The target was a YkgJ family cysteine cluster protein from Geobacteraceae, possibly a single domain of it.

Target sequence: MNDQNVWHAAVAAITGQYHRLPQPVRAMLREKGGAICSAKEELHRLAHEMGSSVICASCGGECCLRGKYHFTVADLLIYRSTNAELFEPRFGRDFCPYLGDAGCLMQPSLRPFNCITFNCERVEGLWEPERIEEFYRRERELRRLYNELEVALGSQVRQGLLMGQSD

Starting nanobody, numbered sequentially along the chain: QVQLVESGGGLVQAGGSLRLSCVVSGSNSGNYLYGWYRQAPGKQRELVAAITSRGDTSYVDSVKGRFTISKDNAKKTVYLQMNSLKPEDTADYFCNLEQLFTLNGEVWGQGTQVTVSS

A model of the two together, with the target as the first chain:
């Protein structure tokens, strides 16, 4: 079964489950998802202010080689709870399927945990120590929010959407 | 392997009550959703009521105030209490268990017939 078919089947299944959830559960997802999105925006703002976009533009996205498995069930649920338009992955390349011609197909506030929190040595090596400390303090806050979501919905929500289904 | 067995259906006069039971055999874990669905002849199966592992419930508008879904964890049983029954409630009723946020968690019972006569 190819990645495109696995993706569409998984998206349909989780979307169906989302719409069958009782309203209190959907409301909790909106609340926790919103907090997660806000925390991701702050992490992106910090990295951008410290020049990450310039370095990443010059390196060609080497760190994105493993991105296929970073998009989780939780990430899809956040898309559904915020009514954000879901992108179409570009499978069949040696790059992250979520990388488009103009960069990542996902807005920073909707990127997976592993994507928004990762800084390679080239990027992080340019940062002042106090800014590095601030970034990882906020990373720990985002990690806490994800743990809260996992406690509420089960550990399966942290599993990659394509994990164990791409044969 | 989880199996679901419904019971409690039958013939009842309009205005009457029935309680459907869904006995769960096997083990289930994590975050799940039990649902009662119904299907009248020639119509699509519709979700009537649902209850999560935490006890959150939902109902389709046509049964709100008349039907109550509940569960008894000790007896591994999910109930649908149906009061003030109407002829339009006539259908096959099915119990469903869905393991939330996975692709392979859904299980169906065989169904139990409810007929409401005027």
């Amino acid at each position: 079964m190819n990645d495109q078919n696995v993706w569409h089947a998984a998206v349909a299944a989780i979307t169906g489950q989302y719409h069958r959830l009782p309203q209190p559960v959907r409301a909790m997802l909106r609340e926790k998802g919103g907090a997660i999105c806000s925390a991701k925006e702050e992490l992106h703002r910090l990295a951008h202010e410290m020049g990450s976009s310039v370095i990443c533009a010059s390196c060609g996205g080497e760190c994105c080689l493993r991105g296929k498995y970073h998009f989780t069930v939780a990430d899809l649920l956040i898309y559904r709870s915020t009514n954000a338009e879901l992108f179409e992955p570009r499978f069949g390349r040696d790059f992250c399927p979520y990388l488009g011609d103009a960069g990542c197909l996902m807005q920073p506030s909707l990127r997976p945990f592993n994507c928004i929190t990762f800084n390679c040595e080239r990027v992080e090596g340019l940062w002042e120590p106090e800014r590095i400390e601030e970034f990882y303090r906020r990373e720990r806050e985002l990690r806490r929010l994800y743990n809260e979501l996992e406690v509420a919905l089960g550990s399966q929500v942290r599993q990659g959407l394509l994990m164990g289904q791409s044969d | 392997q989880v199996q679901l067995v419904e019971s409690g259906g039958g013939l009842v006069q309009a205005g009457g009550s029935l309680r459907l039971s869904c006995v769960v055999s096997g083990s289930n874990s994590g975050n799940y959703l039990y649902g009662w669905y119904r299907q009248a002849p020639g119509k699509q199966r519709e979700l009537v009521a649902a209850i999560t592992s935490r006890g959150d419930t939902s109902y389709v508008d046509s049964v709100k105030g008349r039907f109550t879904i509940s569960k008894d964890n000790a007896k591994k049983t999910v109930y649908l209490q149906m009061n003030s029954l109407k002829p339009e409630d006539t259908a096959d009723y099915f119990c469903n268990l869905e393991q939330l946020f996975t692709l392979n968690g859904e299980v169906w019972g065989q169904g139990t017939q409810v007929t409401v006569s005027s």

All structures and binding effects described here were inferred by computation, and none was measured.

The first trial assessed p.Phe101Glu, whose predicted binding was weaker than that of the baseline, the best design so far. In the binder's CDR3, Phe101 had rested against the target's Leu21, Leu77, Leu153 and Val157 while its backbone hydrogen-bonded to Gln17. With glutamate, the nanobody adopted a different pose, and the residue touched only the target's Arg158. A carboxylate is costly to bury among aliphatic side chains, which probably explains the shift. The change was dropped.

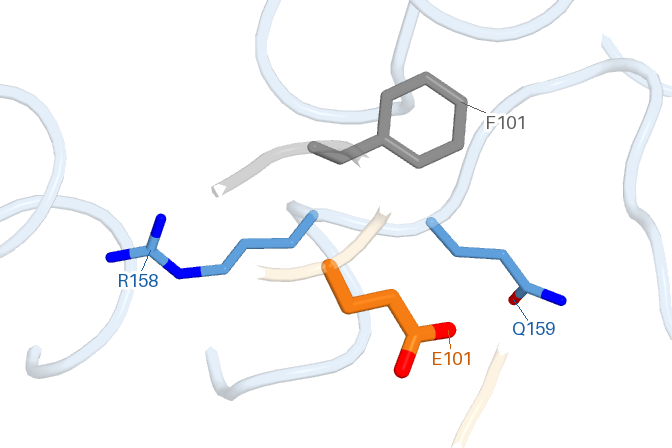
The p.Phe101Glu change near the target's Arg158 and Gln159, with the old binder laid onto the new pose, the old side chain gray, the new one orange and target residues blue. Throughout, dashed lines are the polar contacts of just the one model drawn; the description keeps to bonds found in a majority of the models.

With p.Thr102Ser, predicted affinity went down. Serine preserved this CDR3 residue's backbone hydrogen bond to the target's Gln17 but no longer lay against Gln156. New contacts elsewhere, including one from the binder's Leu47 to the target's Arg20, did not compensate. Threonine's methyl group may have helped to shape the loop, and threonine stayed.

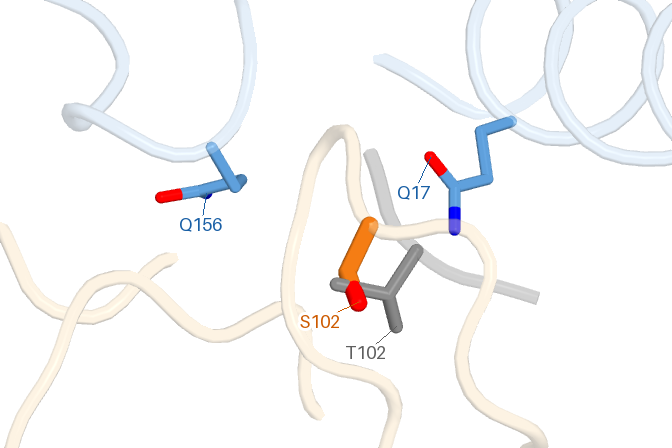
The p.Thr102Ser change with the target's Gln17 and Gln156.

One would expect the next variant, p.Asn31Tyr/p.Asp56Glu/p.Phe101Tyr, to bind about as tightly as the baseline. In CDR1, Tyr31 still touched the target's Leu153 but lacked asparagine's hydrogen bond to its backbone. In CDR2, Glu56 met the target's Pro22 and Val25 as aspartate had. Tyr101 kept all of phenylalanine's contacts and added the target's Gln156, suggesting that the site could accommodate another aromatic ring. Gains and losses may have cancelled, and none of the changes was carried forward.

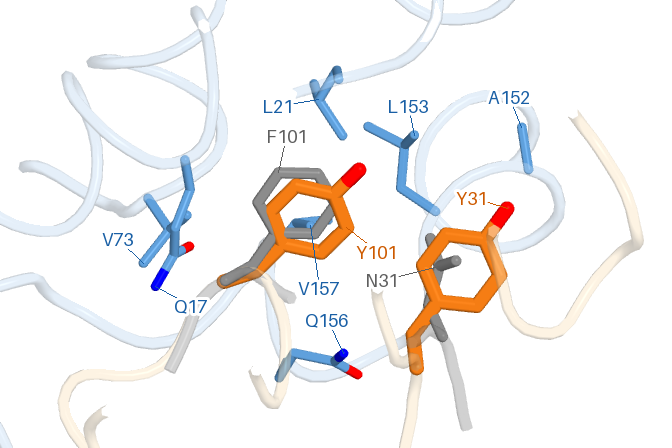
The p.Asn31Tyr and p.Phe101Tyr changes amid target residues including Gln17, Leu21, Leu153, Gln156 and Val157.

For p.Ser58Trp, in CDR2, modelled binding was weaker than the baseline's. Both serine and tryptophan lay against the target's Pro22, so the much larger side chain found no additional partner. Aromatic rings often stack well on proline, but no benefit appeared here, and the contacts did not explain the decline. Serine was retained.

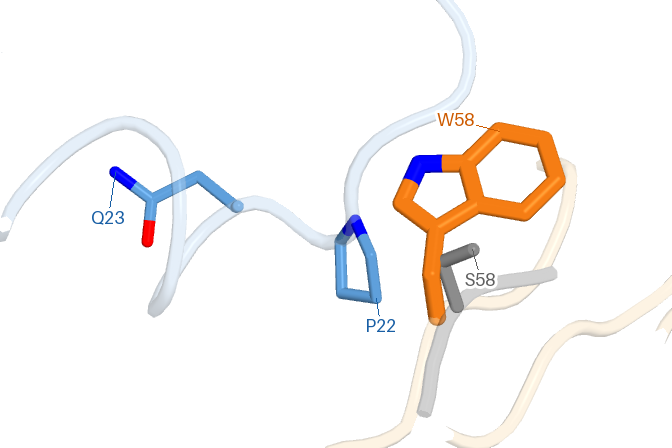
The p.Ser58Trp change beside the target's Pro22 and Gln23.

Predicted affinity fell sharply with p.Leu33Tyr/p.Phe101Val/p.Thr102Ile, and the nanobody could no longer be placed reliably on the target. The original residues had covered much of the site: Leu33 in CDR1 met the target's Arg20, Phe101 its hydrophobic cluster, and Thr102 its Gln17 and Gln156. Shrinking the aromatic ring to valine was one plausible cause, but the three changes could not be separated, and all were discarded.

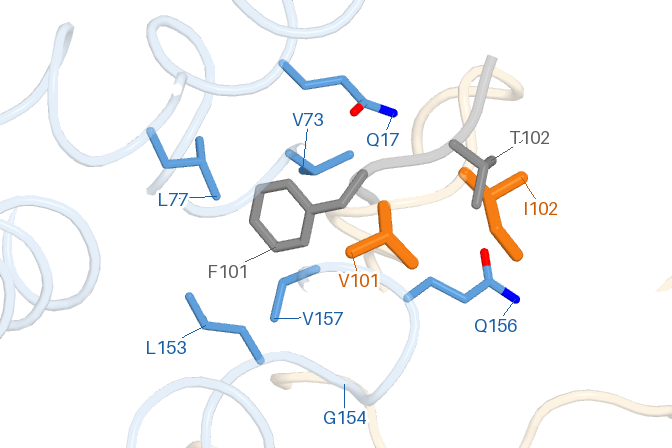
The p.Phe101Val and p.Thr102Ile changes with target residues including Gln17, Leu77, Leu153, Gln156 and Val157.

The single change p.Phe101Ile would be expected to bind far more weakly than the baseline. It too left no trustworthy model of the complex. Isoleucine is hydrophobic, but it is shorter than phenylalanine and branches close to the backbone. Together with the glutamate, valine and tyrosine variants, this suggested that spanning the target's Leu21, Leu77, Leu153 and Val157 took the reach and flat face of an aromatic ring. Phe101 remained.

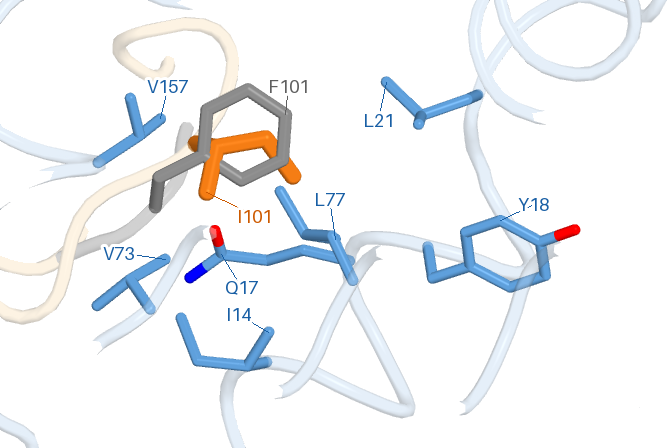
The p.Phe101Ile change among the target's Ile14, Gln17, Tyr18, Leu21, Val73, Leu77 and Val157.

Next came p.Leu103Lys, in CDR3, whose computed binding was weaker than that of the baseline. Lysine maintained leucine's contacts with the target's Ala10 and Gln165 and added a hydrogen bond to the backbone of Met163. That bond may have been too little return for partly stripping water from a charged group near a nonpolar helix surface. The change was not kept.

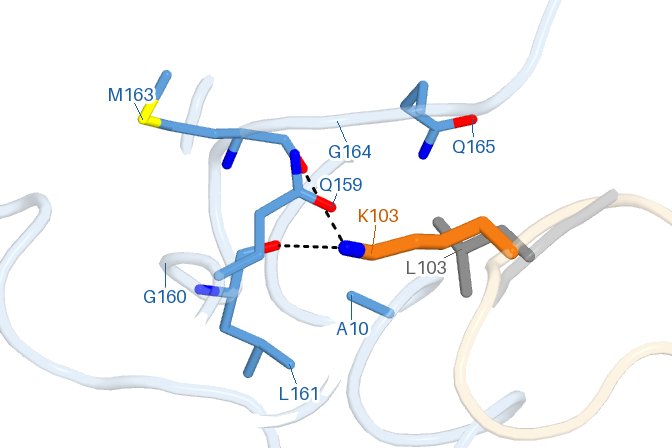
The p.Leu103Lys change near target residues including Ala10, Met163 and Gln165.

On introducing p.Leu33Glu, predicted affinity dropped steeply. The binder's Leu33 had leaned on the target's Arg20, whereas the glutamate variant had no dependable binding geometry. An acid might seem a natural partner for arginine, but Arg20 already formed a salt bridge with the binder's Glu98. Leucine probably supplied nonpolar cover for the arginine, and a second carboxylate may have removed that cover while repelling Glu98. Leucine stayed.

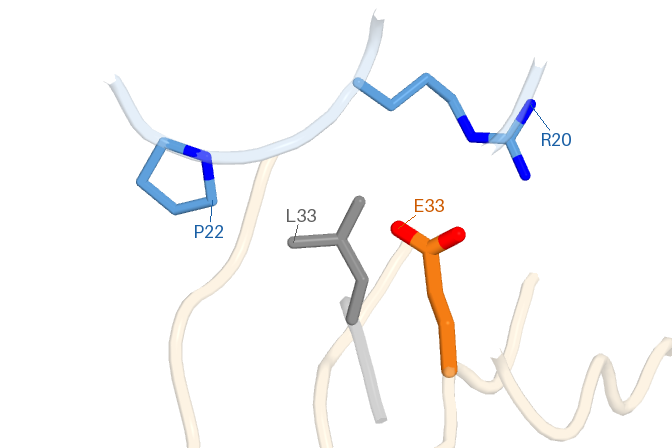
The p.Leu33Glu change beside the target's Arg20 and Pro22.

Compared with the baseline, p.Thr52Ser would be expected to bind more weakly. Threonine at this CDR2 position had sat against the target's Pro22, which serine only grazed. A proline ring offers a hydrocarbon surface, and the missing methyl group apparently left it less well covered. A new contact between the binder's Leu100 and the target's Gln17 did not make up the difference, and the change was set aside.

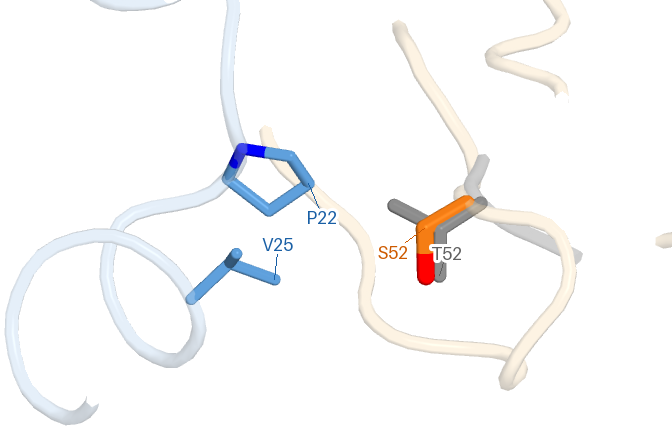
The p.Thr52Ser change with the target's Pro22 and Val25.

The same position was then assessed with p.Thr52Met, and predicted binding was stronger than the baseline's. Methionine held the contact with the target's Pro22 and extended to Val25, although the binder's Thr102 slipped away from the target's Gln156. The progression from serine through threonine to methionine suggested that this patch rewarded greater nonpolar reach. This variant became the baseline.

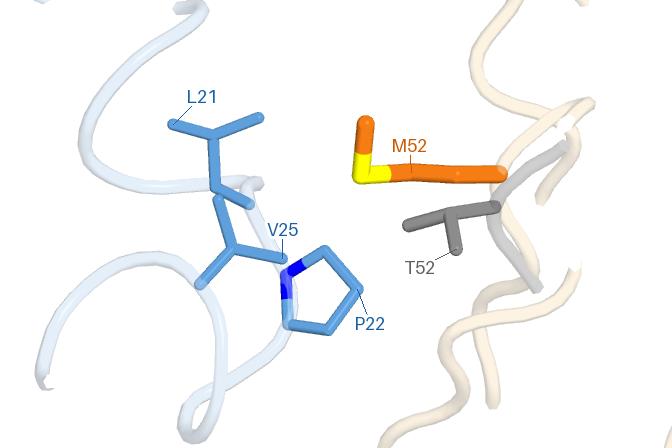
The p.Thr52Met change with the target's Leu21, Pro22 and Val25.

With p.Asn31Thr added, predicted affinity went up. In the baseline, Asn31 had only a hydrogen bond to the backbone of the target's Leu153. Threonine kept that bond, nestled against Leu153 and formed another hydrogen bond to Gln156. Its paired hydroxyl and methyl groups seemed to suit a spot with both polar and nonpolar partners. Elsewhere, the binder's Leu33 and Phe101 gained contacts with the target's Pro22 and Gln156 respectively, while Glu98 lost its hydrogen bond to the target's Gln17. The new baseline carried both Thr31 and Met52.

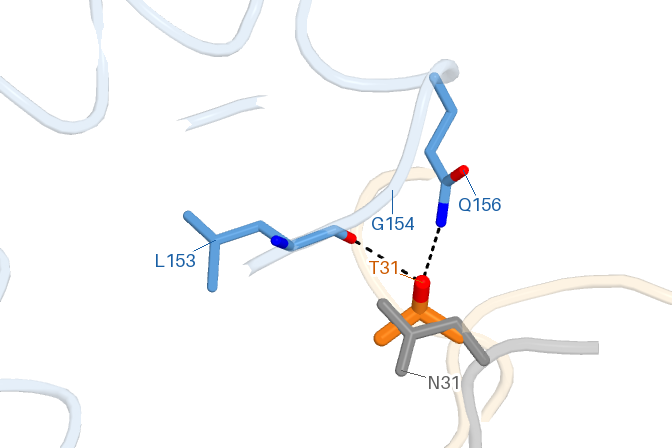
The p.Asn31Thr change beside the target's Leu153, Gly154 and Gln156.

One would expect p.Leu103Ile to bind about as tightly as this baseline. Isoleucine touched the target's Ala9 as well as Ala10 and Gln165, and its backbone hydrogen-bonded to Gln165. Meanwhile, the binder's Phe101 lost touch with the target's Leu21, possibly offsetting those gains. The baseline was unchanged.

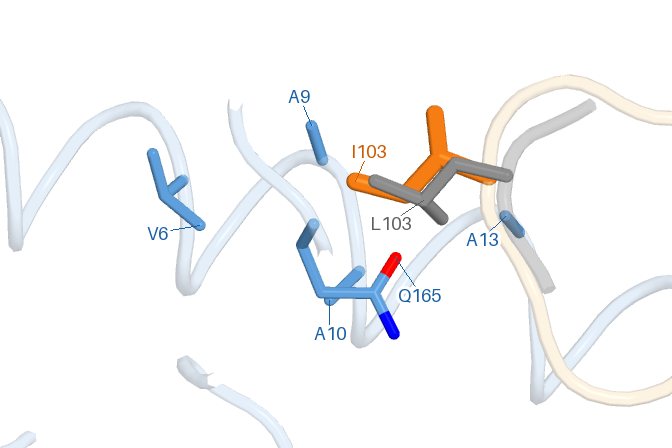
The p.Leu103Ile change with the target's Val6, Ala9, Ala10, Ala13 and Gln165.

For p.Asp56Leu, computed binding was weaker than that of the baseline. Aspartate had touched the target's Pro22 and Val25, whereas leucine reached only Val25. The binder's Arg54 and Phe101 also parted from the target's Ala152 and Leu21 respectively. Despite its nonpolar neighbours, this position may have favored an acid, perhaps because it was partly exposed to water, which would also fit the earlier glutamate variant. Asp56 was retained.

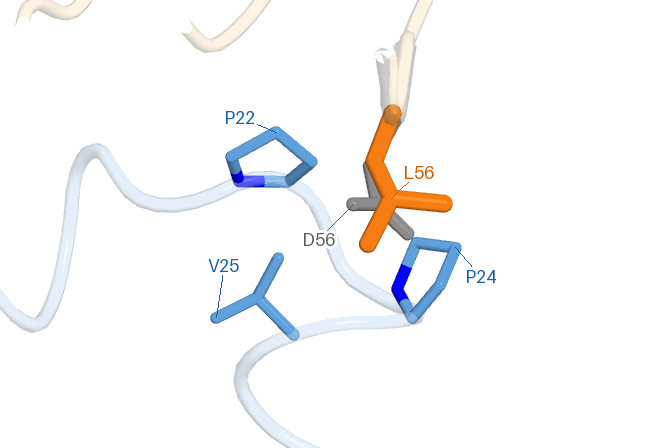
The p.Asp56Leu change near the target's Pro22, Pro24 and Val25.

With p.Thr102Trp, predicted affinity declined. Tryptophan preserved the backbone hydrogen bond to the target's Gln17 and restored the contact with Gln156. The binder's Phe101 also gained a contact with the target's Ile14 and a backbone hydrogen bond to Gln156. These additions did not explain the result. Since both smaller and larger replacements had fared worse, threonine may simply have fitted the loop best, and it stayed.

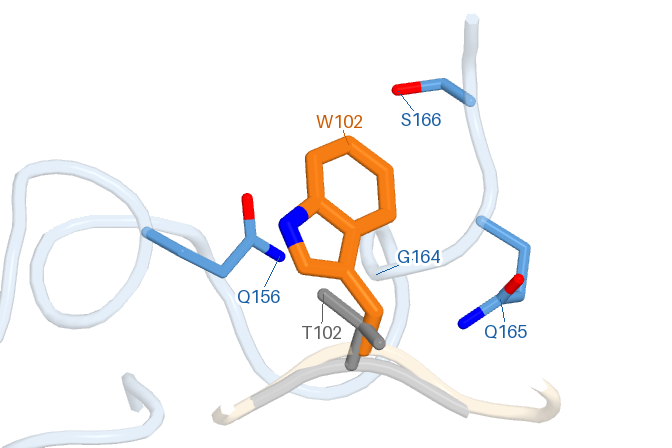
The p.Thr102Trp change with the target's Gln156, Gly164, Gln165 and Ser166.

The p.Leu103Val variant would be expected to hold the target about as tightly as the baseline did. Like isoleucine, valine added the target's Ala9 to the contacts with Ala10 and Gln165. This alanine-rich helix face appeared to accept aliphatic side chains of differing shape with little preference. The change was not adopted.

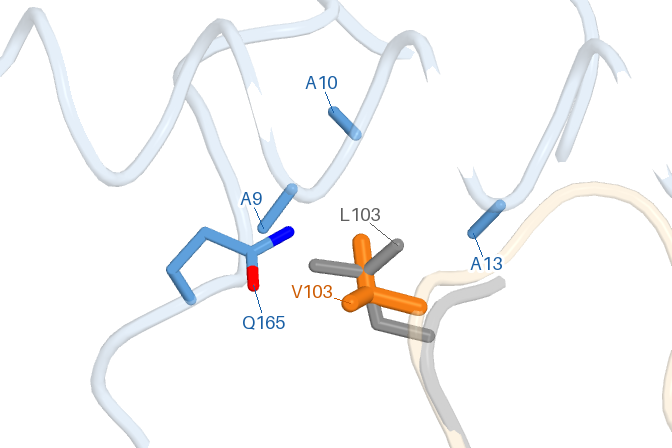
The p.Leu103Val change with the target's Ala9, Ala10, Ala13 and Gln165.

The combination p.Asn28Ile/p.Ser58Asp/p.Leu103Ile was assessed next, and its predicted binding was stronger than the baseline's. Position 28 in CDR1 made no persistent contact with the target before or after. Asp58 stayed against the target's Pro22 and gained a hydrogen bond to the backbone of Gln23, while Ile103 again reached Ala9. Because p.Leu103Ile alone had made little difference, the new bond was a plausible source of the gain; a compact carboxylate readily accepts a bond from a backbone amide. However, an indirect effect of Ile28 or of the combination could not be excluded. All three changes entered the baseline.

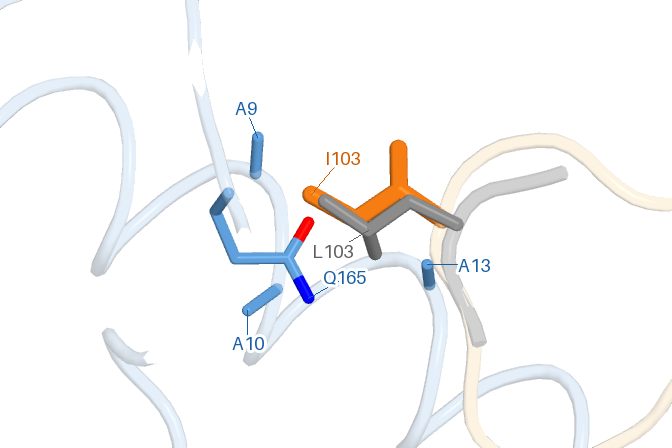
The p.Leu103Ile change with the target's Ala9, Ala10, Ala13 and Gln165.

With p.Leu100Phe, predicted affinity plunged. In CDR3, Leu100 had fitted against the target's Gln17 and Leu21, but the phenylalanine variant yielded no credible placement on the target. A broader, rigid ring may have crowded this space and displaced the binder's adjacent Phe101. Leucine was kept.

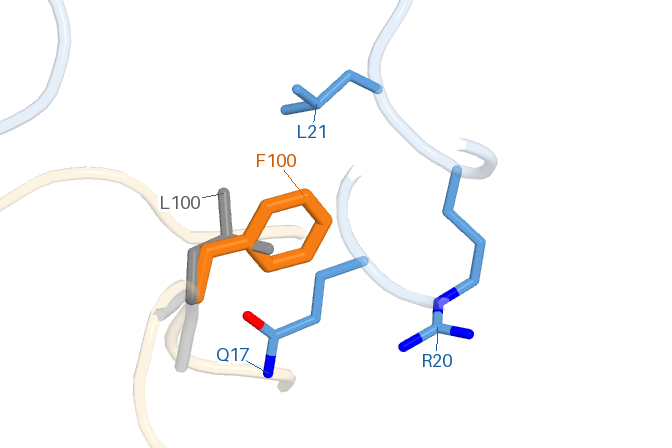
The p.Leu100Phe change beside the target's Gln17, Arg20 and Leu21.

The best design overall was therefore p.Asn28Ile/p.Asn31Thr/p.Thr52Met/p.Ser58Asp/p.Leu103Ile. It had a confidently modelled interface and was predicted to bind far better than the starting nanobody.

Final sequence: QVQLVESGGGLVQAGGSLRLSCVVSGSISGTYLYGWYRQAPGKQRELVAAIMSRGDTDYVDSVKGRFTISKDNAKKTVYLQMNSLKPEDTADYFCNLEQLFTINGEVWGQGTQVTVSS

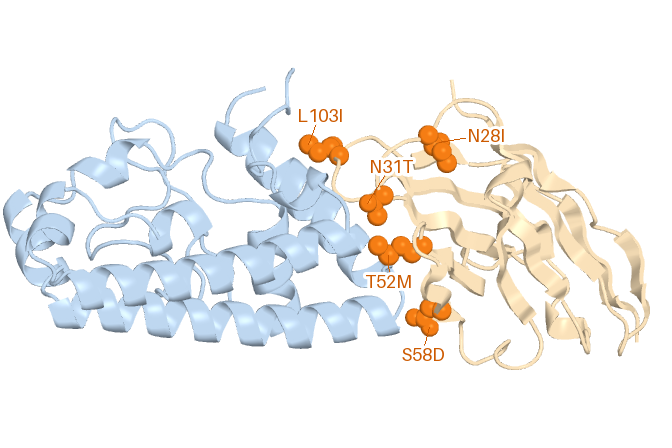
The whole final complex, with the target pale blue, the binder pale orange and side chains differing from the start shown as orange spheres.

Taken together, the predictions favored a binder anchored by CDR3. Position 101 called for an aromatic ring, which in the final model lay against the target's Val73, Leu77, Leu153, Gln156 and Val157. Leucine at 100 and threonine at 102 flanked it, and the backbones of residues 101 and 102 hydrogen-bonded to the target's Gln17. Position 103 accepted leucine, isoleucine or valine against the target's Ala10 and Gln165.

Around this anchor, the target's Arg20 was well served by a nonpolar Leu33 and a salt bridge from Glu98. The target's Pro22 and Val25 favored a long, flexible hydrophobic residue at 52, with an acid retained at 56 and, less certainly, aspartate at 58 to meet the backbone of Gln23. At 31, the predictions favored threonine, small and able both to hydrogen-bond to the target's Leu153 and to lie against it.

The changes to avoid, on these predictions, were an acid at 33 or 101, a branched aliphatic residue at 101, lysine at 103, leucine at 56, serine at 52 or 102, and bulky aromatic rings at 58, 100 or 102.